The site on this target, a family I36 peptidase inhibitor from Crossiella, poses a mixed chemical problem. A binder must match exposed strand backbone, cover hydrophobic side chains and accommodate a short helical stretch where acidic and basic residues sit close together. The binder here is a nanobody. All structures and changes in binding come from computation, not experiment.

Target sequence: MTALIGSTLAGSALTGTAAAAPNSPCPHSGALCLWDQENYQGNPFNVRALDPAVGTCVDLFDHRWGEGRAKSGFNNGARTASLFTSRSCTGRPYPIDSGSGHPSIPIKSNSVYVY

Starting nanobody: DVQLVESGGGLVNPGGSLRLSCAASGRTVSTLDTGWFRQAPGKEREFVVAIDWNGAIIDAVSLEGRFTISRDNAKNTVYLQINSLRPEDTAVYYCASREPGEYRPRWEASTMAYWGQGTLVTVSS

Backbone model:
């Protein structure tokens, strides 16, 4: 399967992650990891909900991660996370499914719903 | 007049676990942003993990998911569960909190308003 090719590219971009999940650039179990550059590069922002049964809307702008700062993401959580251009998790969702990595996030996100 | 008191530190073997407690008074913890920081000998105080008042948990980059924060509103207490302890986790661990704001500062020691006295965790080699 071509999933190994994606793992190889992610591995070249990450430092010191050999002990983390074998094919994941996001070592934080249950979290959504966001990066401010494409291909899981740059500064990360790692977030999850206190109550994963309900989830929470995270105002990325309020955390200095708005205005489309999130350029790539990997969802190490069990449920789909959704990015939004609004600050209130309203409007058209940009989904990042569980176990999925998006090396390029094209929307100018200002909020994310996480579990 | 928020007061934070940490407890639960001690000497542990590598691979072990600890649960630290941060008992708050003067304010309900669910109305504050609360986080854990640590300071190893000769190093600056560094961010570990936090929970904001709205229930978002923010993890520090380098901790590989070994640190789990939780909050018990009935006991007005925030917990830090530390698993798979390593010698480099040896540090004084501090609970800190701040008022939630319109534009919240980064999770850095300089942005926190209230601090506990700290609790020492020593991981033997």
């Amino acid at each position: 399967m071509t999933a190994l090719i994606g793992s190889t590219l992610a591995g070249s971009a990450l430092t010191g992650t050999a002990a983390a999940a074998p094919n994941s650039p996001c070592p934080h179990s249950g979290a959504l990891c966001l990066w401010d550059q494409e291909n899981y590069q740059g500064n990360p922002f790692n977030v999850r909900a206190l109550d994963p049964a309900v989830g929470t809307c995270v105002d990325l702008f309020d955390h200095r991660w708005g205005e489309g700062r999130a350029k790539s993401g990997f969802n190490n959580g069990a449920r789909t996370a959704s990015l939004f251009t609004s600050r209130s998790c309203t409007g058209r969702p940009y989904p990042i499914d569980s176990g999925s990595g998006h090396p390029s996030i094209p929307i100018k996100s200002n909020s994310v719903y996480v579990y | 007049d928020v007061q934070l008191v940490e407890s639960g530190g001690g000497l542990v073997n590598p691979g072990g676990s600890l649960r630290l407690s941060c008992a708050a008074s003067g304010r309900t913890v669910s109305t504050l942003d609360t986080g854990w920081f640590r300071q190893a000998p000769g190093k600056e105080r560094e961010f570990v993990v936090a929970i904001d008042w709205n229930g978002a948990i923010i993890d520090a980059v380098s901790l590989e998911g070994r640190f789990t924060i939780s909050r018990d509103n009935a006991k007005n207490t925030v917990y830090l569960q530390i698993n798979s302890l390593r010698p480099e986790d040896t540090a004084v661990y501090y609970c800190a909190s701040r008022e939630p704001g319109e534009y919240r500062p980064r999770w850095e020691a300089s942005t926190m308003a209230y601090w506990g006295q700290g609790t020492l965790v020593t991981v033997s080699s």

Numbering is sequential along each chain, with no antibody scheme applied. The nanobody's CDR2 pairs with the target strand around Asn46 and Arg48, while CDR3 meets target Phe61 to Arg64. Every edit is made in the nanobody, on the best design so far, called the parent.

## D52T and R106Q

Asp52 in CDR2 hydrogen-bonds to target His63, and Arg106 in CDR3 lies near the like charge of target Arg64. With both replaced, predicted binding is improved, and this design becomes the parent. Thr52 and Gln106 only graze target His63. Relief of charge repulsion may outweigh the lost hydrogen bond.

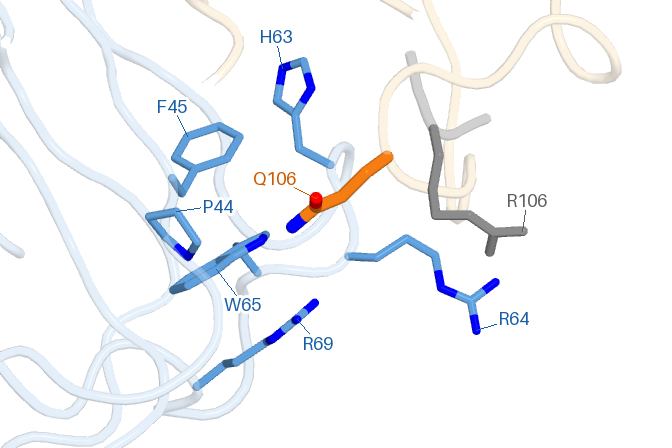
R106Q near target His63, Arg64 and Trp65, with the old side chain gray, the new one orange and target residues blue. The close-ups each come from a single predicted structure, whose polar contacts are dashed; the text goes by what most predictions agree on, which may be fewer bonds.

## A56E and D59H

In CDR2, Ala56 lightly touches target Val47, Arg48, Thr56 and Val58. Asp59 pairs its backbone with target Asn46 and forms a salt bridge to target Arg48. The result is a large predicted loss, with no reliable pose. Glutamate may crowd the space at 56, and histidine cannot replace the negative charge at 59.

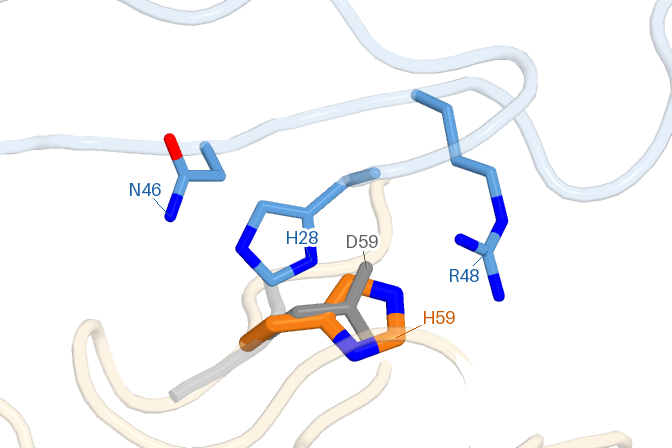
D59H overlaid on the parent's pose, with target His28, Asn46 and Arg48.

## N54R and Q106L

Asn54 in CDR2 hydrogen-bonds to target Thr56 and Cys57, while Gln106 brushes target His63, Trp65 and Arg69. Computed binding goes up sharply, and both edits are kept. Arg54 retains only its backbone bond to target Thr56. Leu106 packs against target His63, as does neighbouring Pro105, and Ile58 reaches target Val47. Better nonpolar packing is a plausible cause, though the edits are not tested separately.

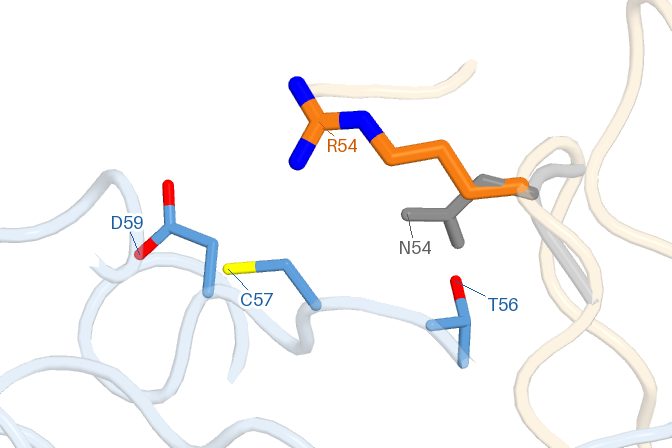
N54R beside target Thr56 and Cys57.

## G101L and P105N

In CDR3, Gly101 barely reaches target Asp62, and Pro105 rests against target His63 and Arg64. This design scores far below the parent and has no dependable pose. Glycine permits unusual backbone angles and proline restricts them, so replacing either could reshape the loop.

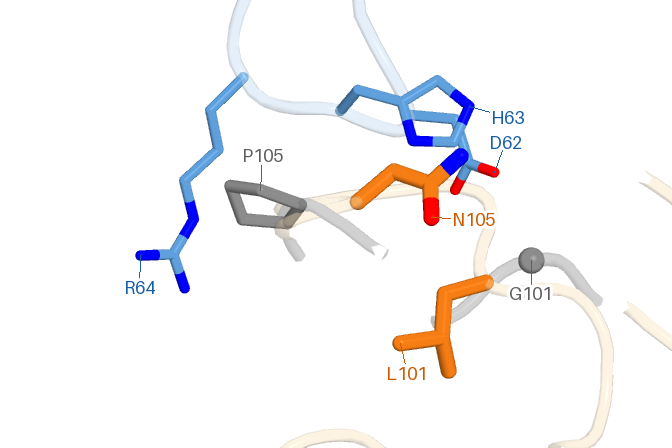
G101L and P105N overlaid on the parent's pose, with target Asp62, His63 and Arg64.

## L32Y and M112L

Neither Leu32 in CDR1 nor Met112 in CDR3 makes steady contact with the target. Predicted affinity increases, making this the new parent. The new residues make no steady contact either, while Ile58 loses its packing on target Val47 and Pro105 on target His63. These changes do not explain the gain.

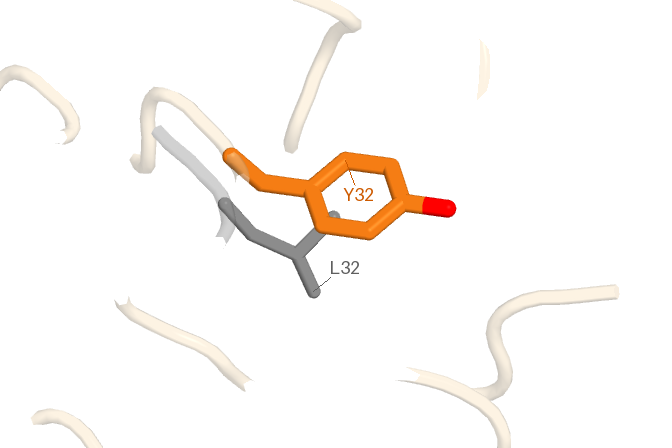
L32Y, with no target residue close enough to be drawn.

## G101A and Y103A

In this parent, the Gly101 backbone hydrogen-bonds to target Asp62. Tyr103, also in CDR3, packs on target Phe61 and makes backbone bonds to target Asp62 and Arg64. Computed binding goes down steeply. Ala103 keeps backbone bonds but loses the packing. The bonds from positions 101 and 102 to target Asp62 disappear, as does Arg98's salt bridge to it, suggesting that the loop has shifted.

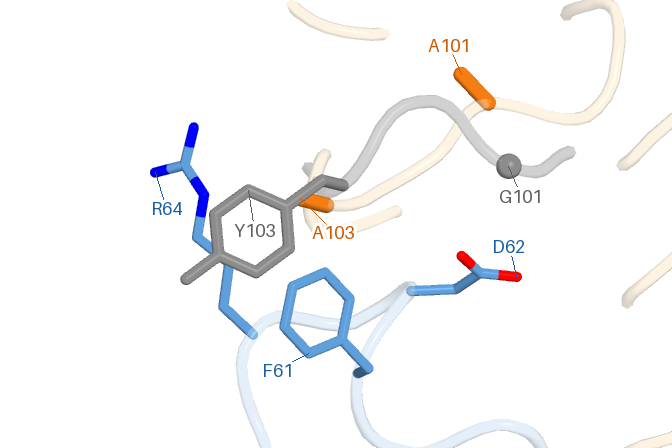
G101A and Y103A with target Phe61, Asp62 and Arg64.

## I58V and R104H

Ile58 in CDR2 packs against target Phe45, and Arg104 in CDR3 pairs backbone to backbone with target Asp62. Predicted binding is essentially unchanged, so the parent stays. Both contacts survive: valine appears large enough at 58, and the backbone bond at 104 does not require arginine.

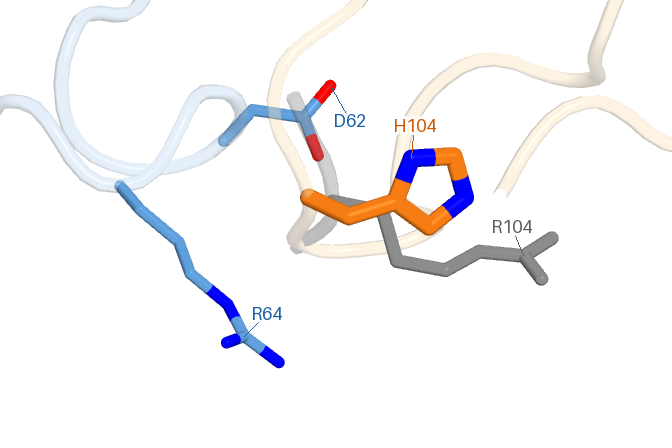
R104H near target Asp62 and Arg64.

## E102Y and Y103E

Both CDR3 residues bind target Asp62 through their backbones, and Tyr103 also contacts target Phe61 and Arg64. The design scores level with the parent and is not adopted. The bonds to target Asp62 persist, and Glu103 still packs on target Phe61. It adds a salt bridge to target Arg87, perhaps offsetting the loss of Arg98's bridge to target Asp62.

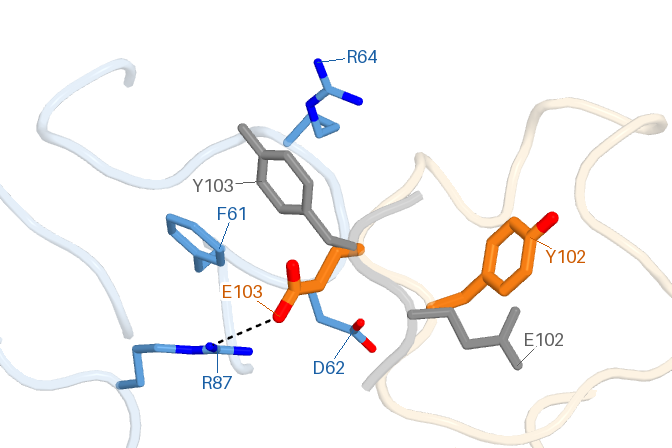
E102Y and Y103E with target Phe61, Asp62, Arg64 and Arg87.

## I58V and Y103H

These edits alter the residues packing on target Phe45 and Phe61, respectively. Predicted affinity decreases greatly, and no reliable pose emerges. Since Val58 was tolerated earlier, suspicion falls on His103, although the contacts offer no reason why.

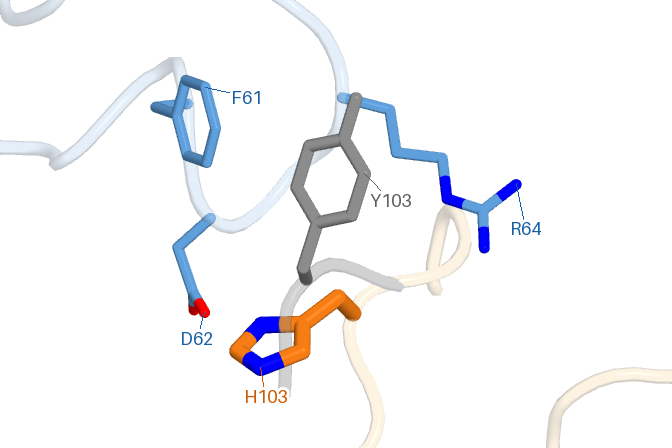
Y103H near target Phe61, Asp62 and Arg64.

## D59S and P105L

Asp59 contacts target Asn46 and Arg48, while Pro105 packs on target Arg64. Predicted binding is reduced. Ser59 keeps the backbone pairing but loses the salt bridge. Leu105 still packs on target Arg64, but Tyr103's bond to that residue goes. The missing charge pair is a likely cost, and a new bond from Ala60 to target His28 does not appear to compensate.

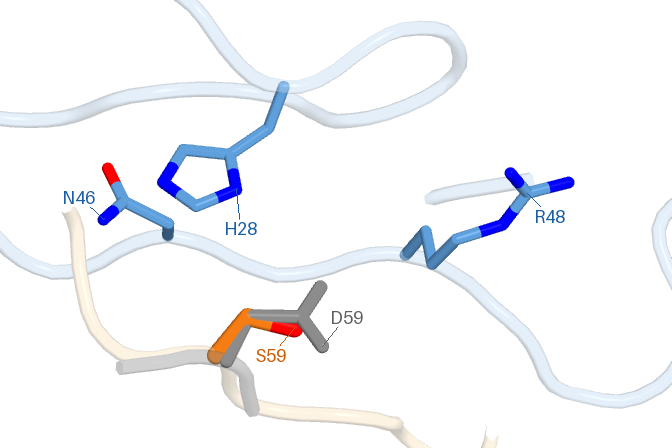
D59S with target His28, Asn46 and Arg48.

## I58H and D59N

Ile58 covers target Phe45, next to Asp59's contacts with target Asn46 and Arg48. A large predicted loss follows, and the pose is uncertain. Asparagine keeps aspartate's shape without its charge, while histidine puts a polar ring at a hydrophobic contact. Either could be responsible.

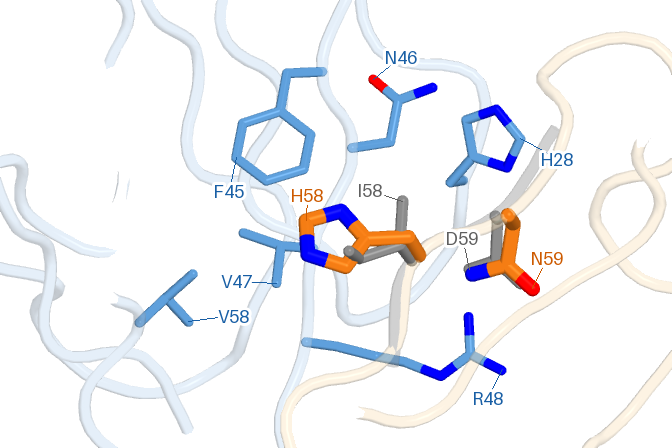
I58H and D59N overlaid on the parent's pose, with target Phe45, Asn46 and Arg48.

## P100V and Y103K

Pro100 in CDR3 skims target Asp62, and Tyr103 contacts target Phe61, Asp62 and Arg64. This pair scores far below the parent. Val100 makes no steady contact, Lys103 lies near the like charge of target Arg87, and positions 101 to 103 lose their bonds to target Asp62. Repulsion, a looser loop or both may be at work.

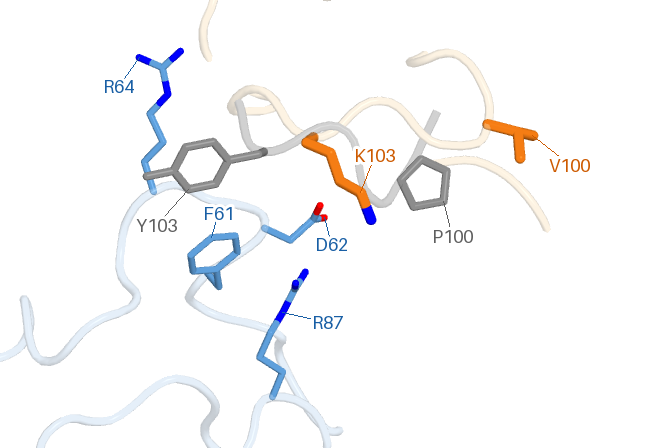
P100V and Y103K with target Phe61, Asp62, Arg64 and Arg87.

## I57N and D59T

Ile57 in CDR2 pairs its backbone with target Arg48 and packs on that residue and target Leu50. Asp59 supplies the salt bridge to the same arginine. Computed binding goes down sharply, leaving no trustworthy pose. Removing both the hydrophobic cover and the charge partner probably undermines the strand pairing.

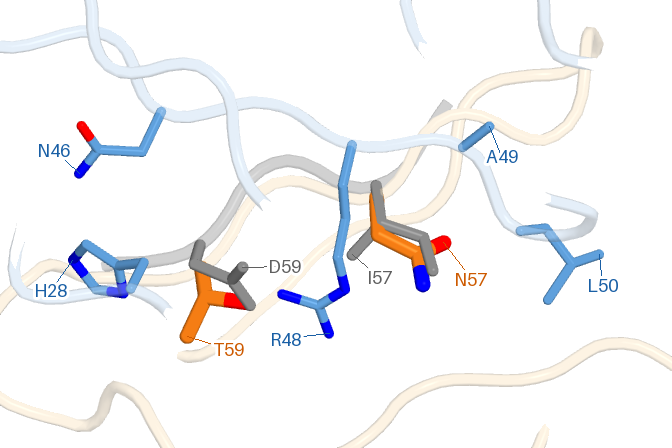
I57N and D59T overlaid on the parent's pose, with target Asn46, Arg48 and Leu50.

## R54Q and Y103N

Arg54 makes a backbone bond to target Thr56, and Tyr103 lies against target Phe61 with backbone bonds to target Asp62 and Arg64. Predicted affinity holds about steady, and the parent is retained. Gln54 and Asn103 preserve all these contacts. Arginine thus seems dispensable at 54, hinting that Leu106 mattered in the earlier gain.

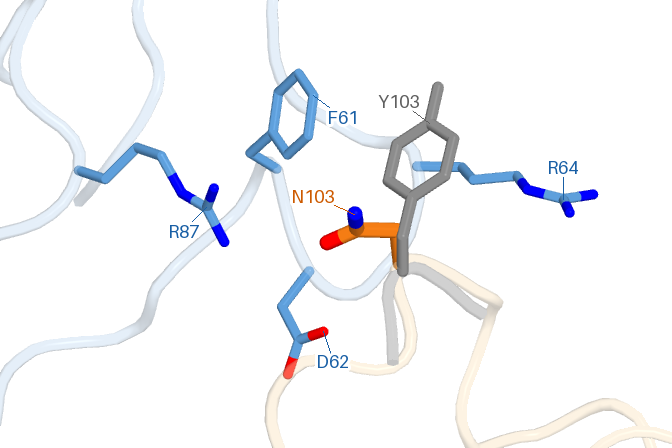
Y103N with target Phe61, Asp62, Arg64 and Arg87.

## A56V and L106F

Ala56 sits just within reach of target Val47, Arg48, Thr56 and Val58, and Leu106 packs on target His63. Predicted binding is greatly reduced, with no dependable pose. Both edits add nonpolar bulk, which suggests that at least one position lacks room.

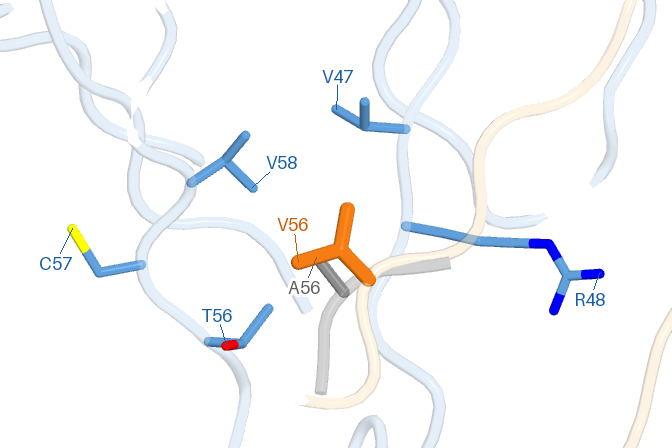
A56V among target Val47, Arg48, Thr56 and Val58.

## D59T and G101R

Asp59 bridges to target Arg48, and Gly101 bonds to target Asp62 through its backbone. The outcome is a large predicted loss. Thr59 keeps the pairing with target Asn46 and packs on target His28, but the salt bridge is gone. Arg101 only grazes target Asp62 despite their opposite charges. Both lost bonds may contribute.

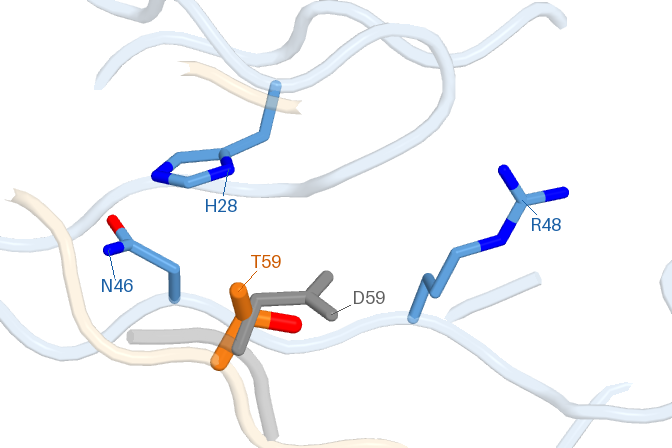
D59T with target His28, Asn46 and Arg48.

## I57K and R104V

Ile57 packs on target Arg48 and Leu50, while Arg104 pairs with the backbone of target Asp62. Predicted affinity decreases steeply, and no reliable pose is found. Lysine would bring positive charge to a hydrophobic contact beside target Arg48, though branched valine could also disturb CDR3.

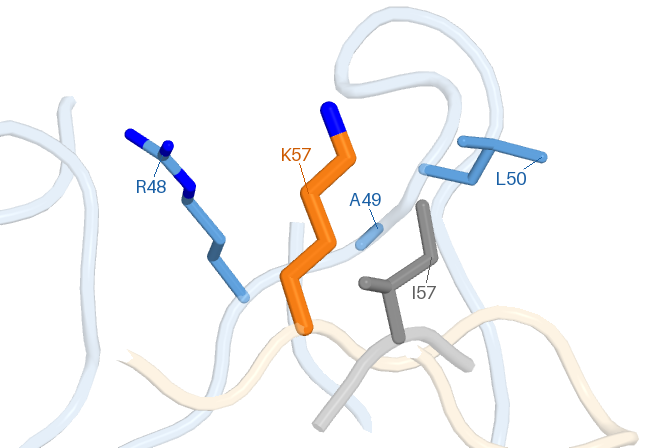
I57K beside target Arg48, Ala49 and Leu50.

## What the target wants

The best design carries L32Y, D52T, N54R, R106L and M112L. It scores far above the start, with a confidently predicted interface.

Final nanobody: DVQLVESGGGLVNPGGSLRLSCAASGRTVSTYDTGWFRQAPGKEREFVVAITWRGAIIDAVSLEGRFTISRDNAKNTVYLQINSLRPEDTAVYYCASREPGEYRPLWEASTLAYWGQGTLVTVSS

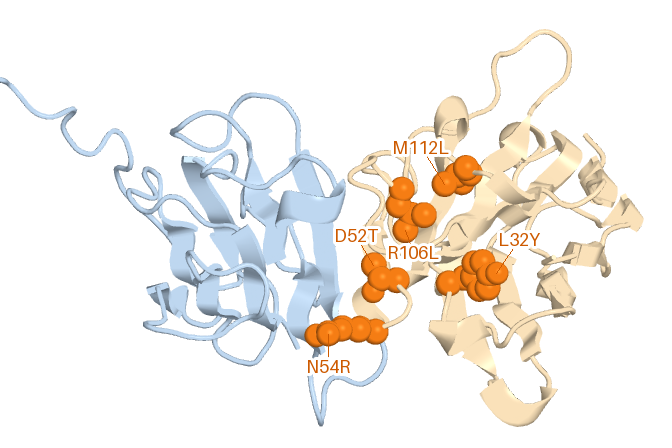
The final complex, with the target pale blue, the nanobody pale orange and side chains that differ from the start as orange spheres.

Because the edits came in pairs, these preferences are inferences. In CDR2, the predictions favor backbone pairing with target Asn46, Arg48 and Leu50, supported by a small residue at 56, hydrophobic Ile57, isoleucine or valine at 58, and acidic Asp59 facing target Arg48. Every design that replaces Ala56, Ile57 or Asp59 scores lower.

In CDR3, they favor backbone bonds from positions 101 to 104 to target Asp62, with Gly101 kept and, on thinner evidence, Pro100 and Pro105. Position 103 should pack on target Phe61, as tyrosine, glutamate and asparagine do. Leucine suits 106 beside target His63, and the unedited Trp107 covers target Phe45, His63 and Trp65. Positions 54, 102 and 104 tolerate some change. The predictions argue against added bulk at 56 or 101, polar residues at 57, loss of the charge at 59, alanine, histidine or lysine at 103, and positive charge at 106.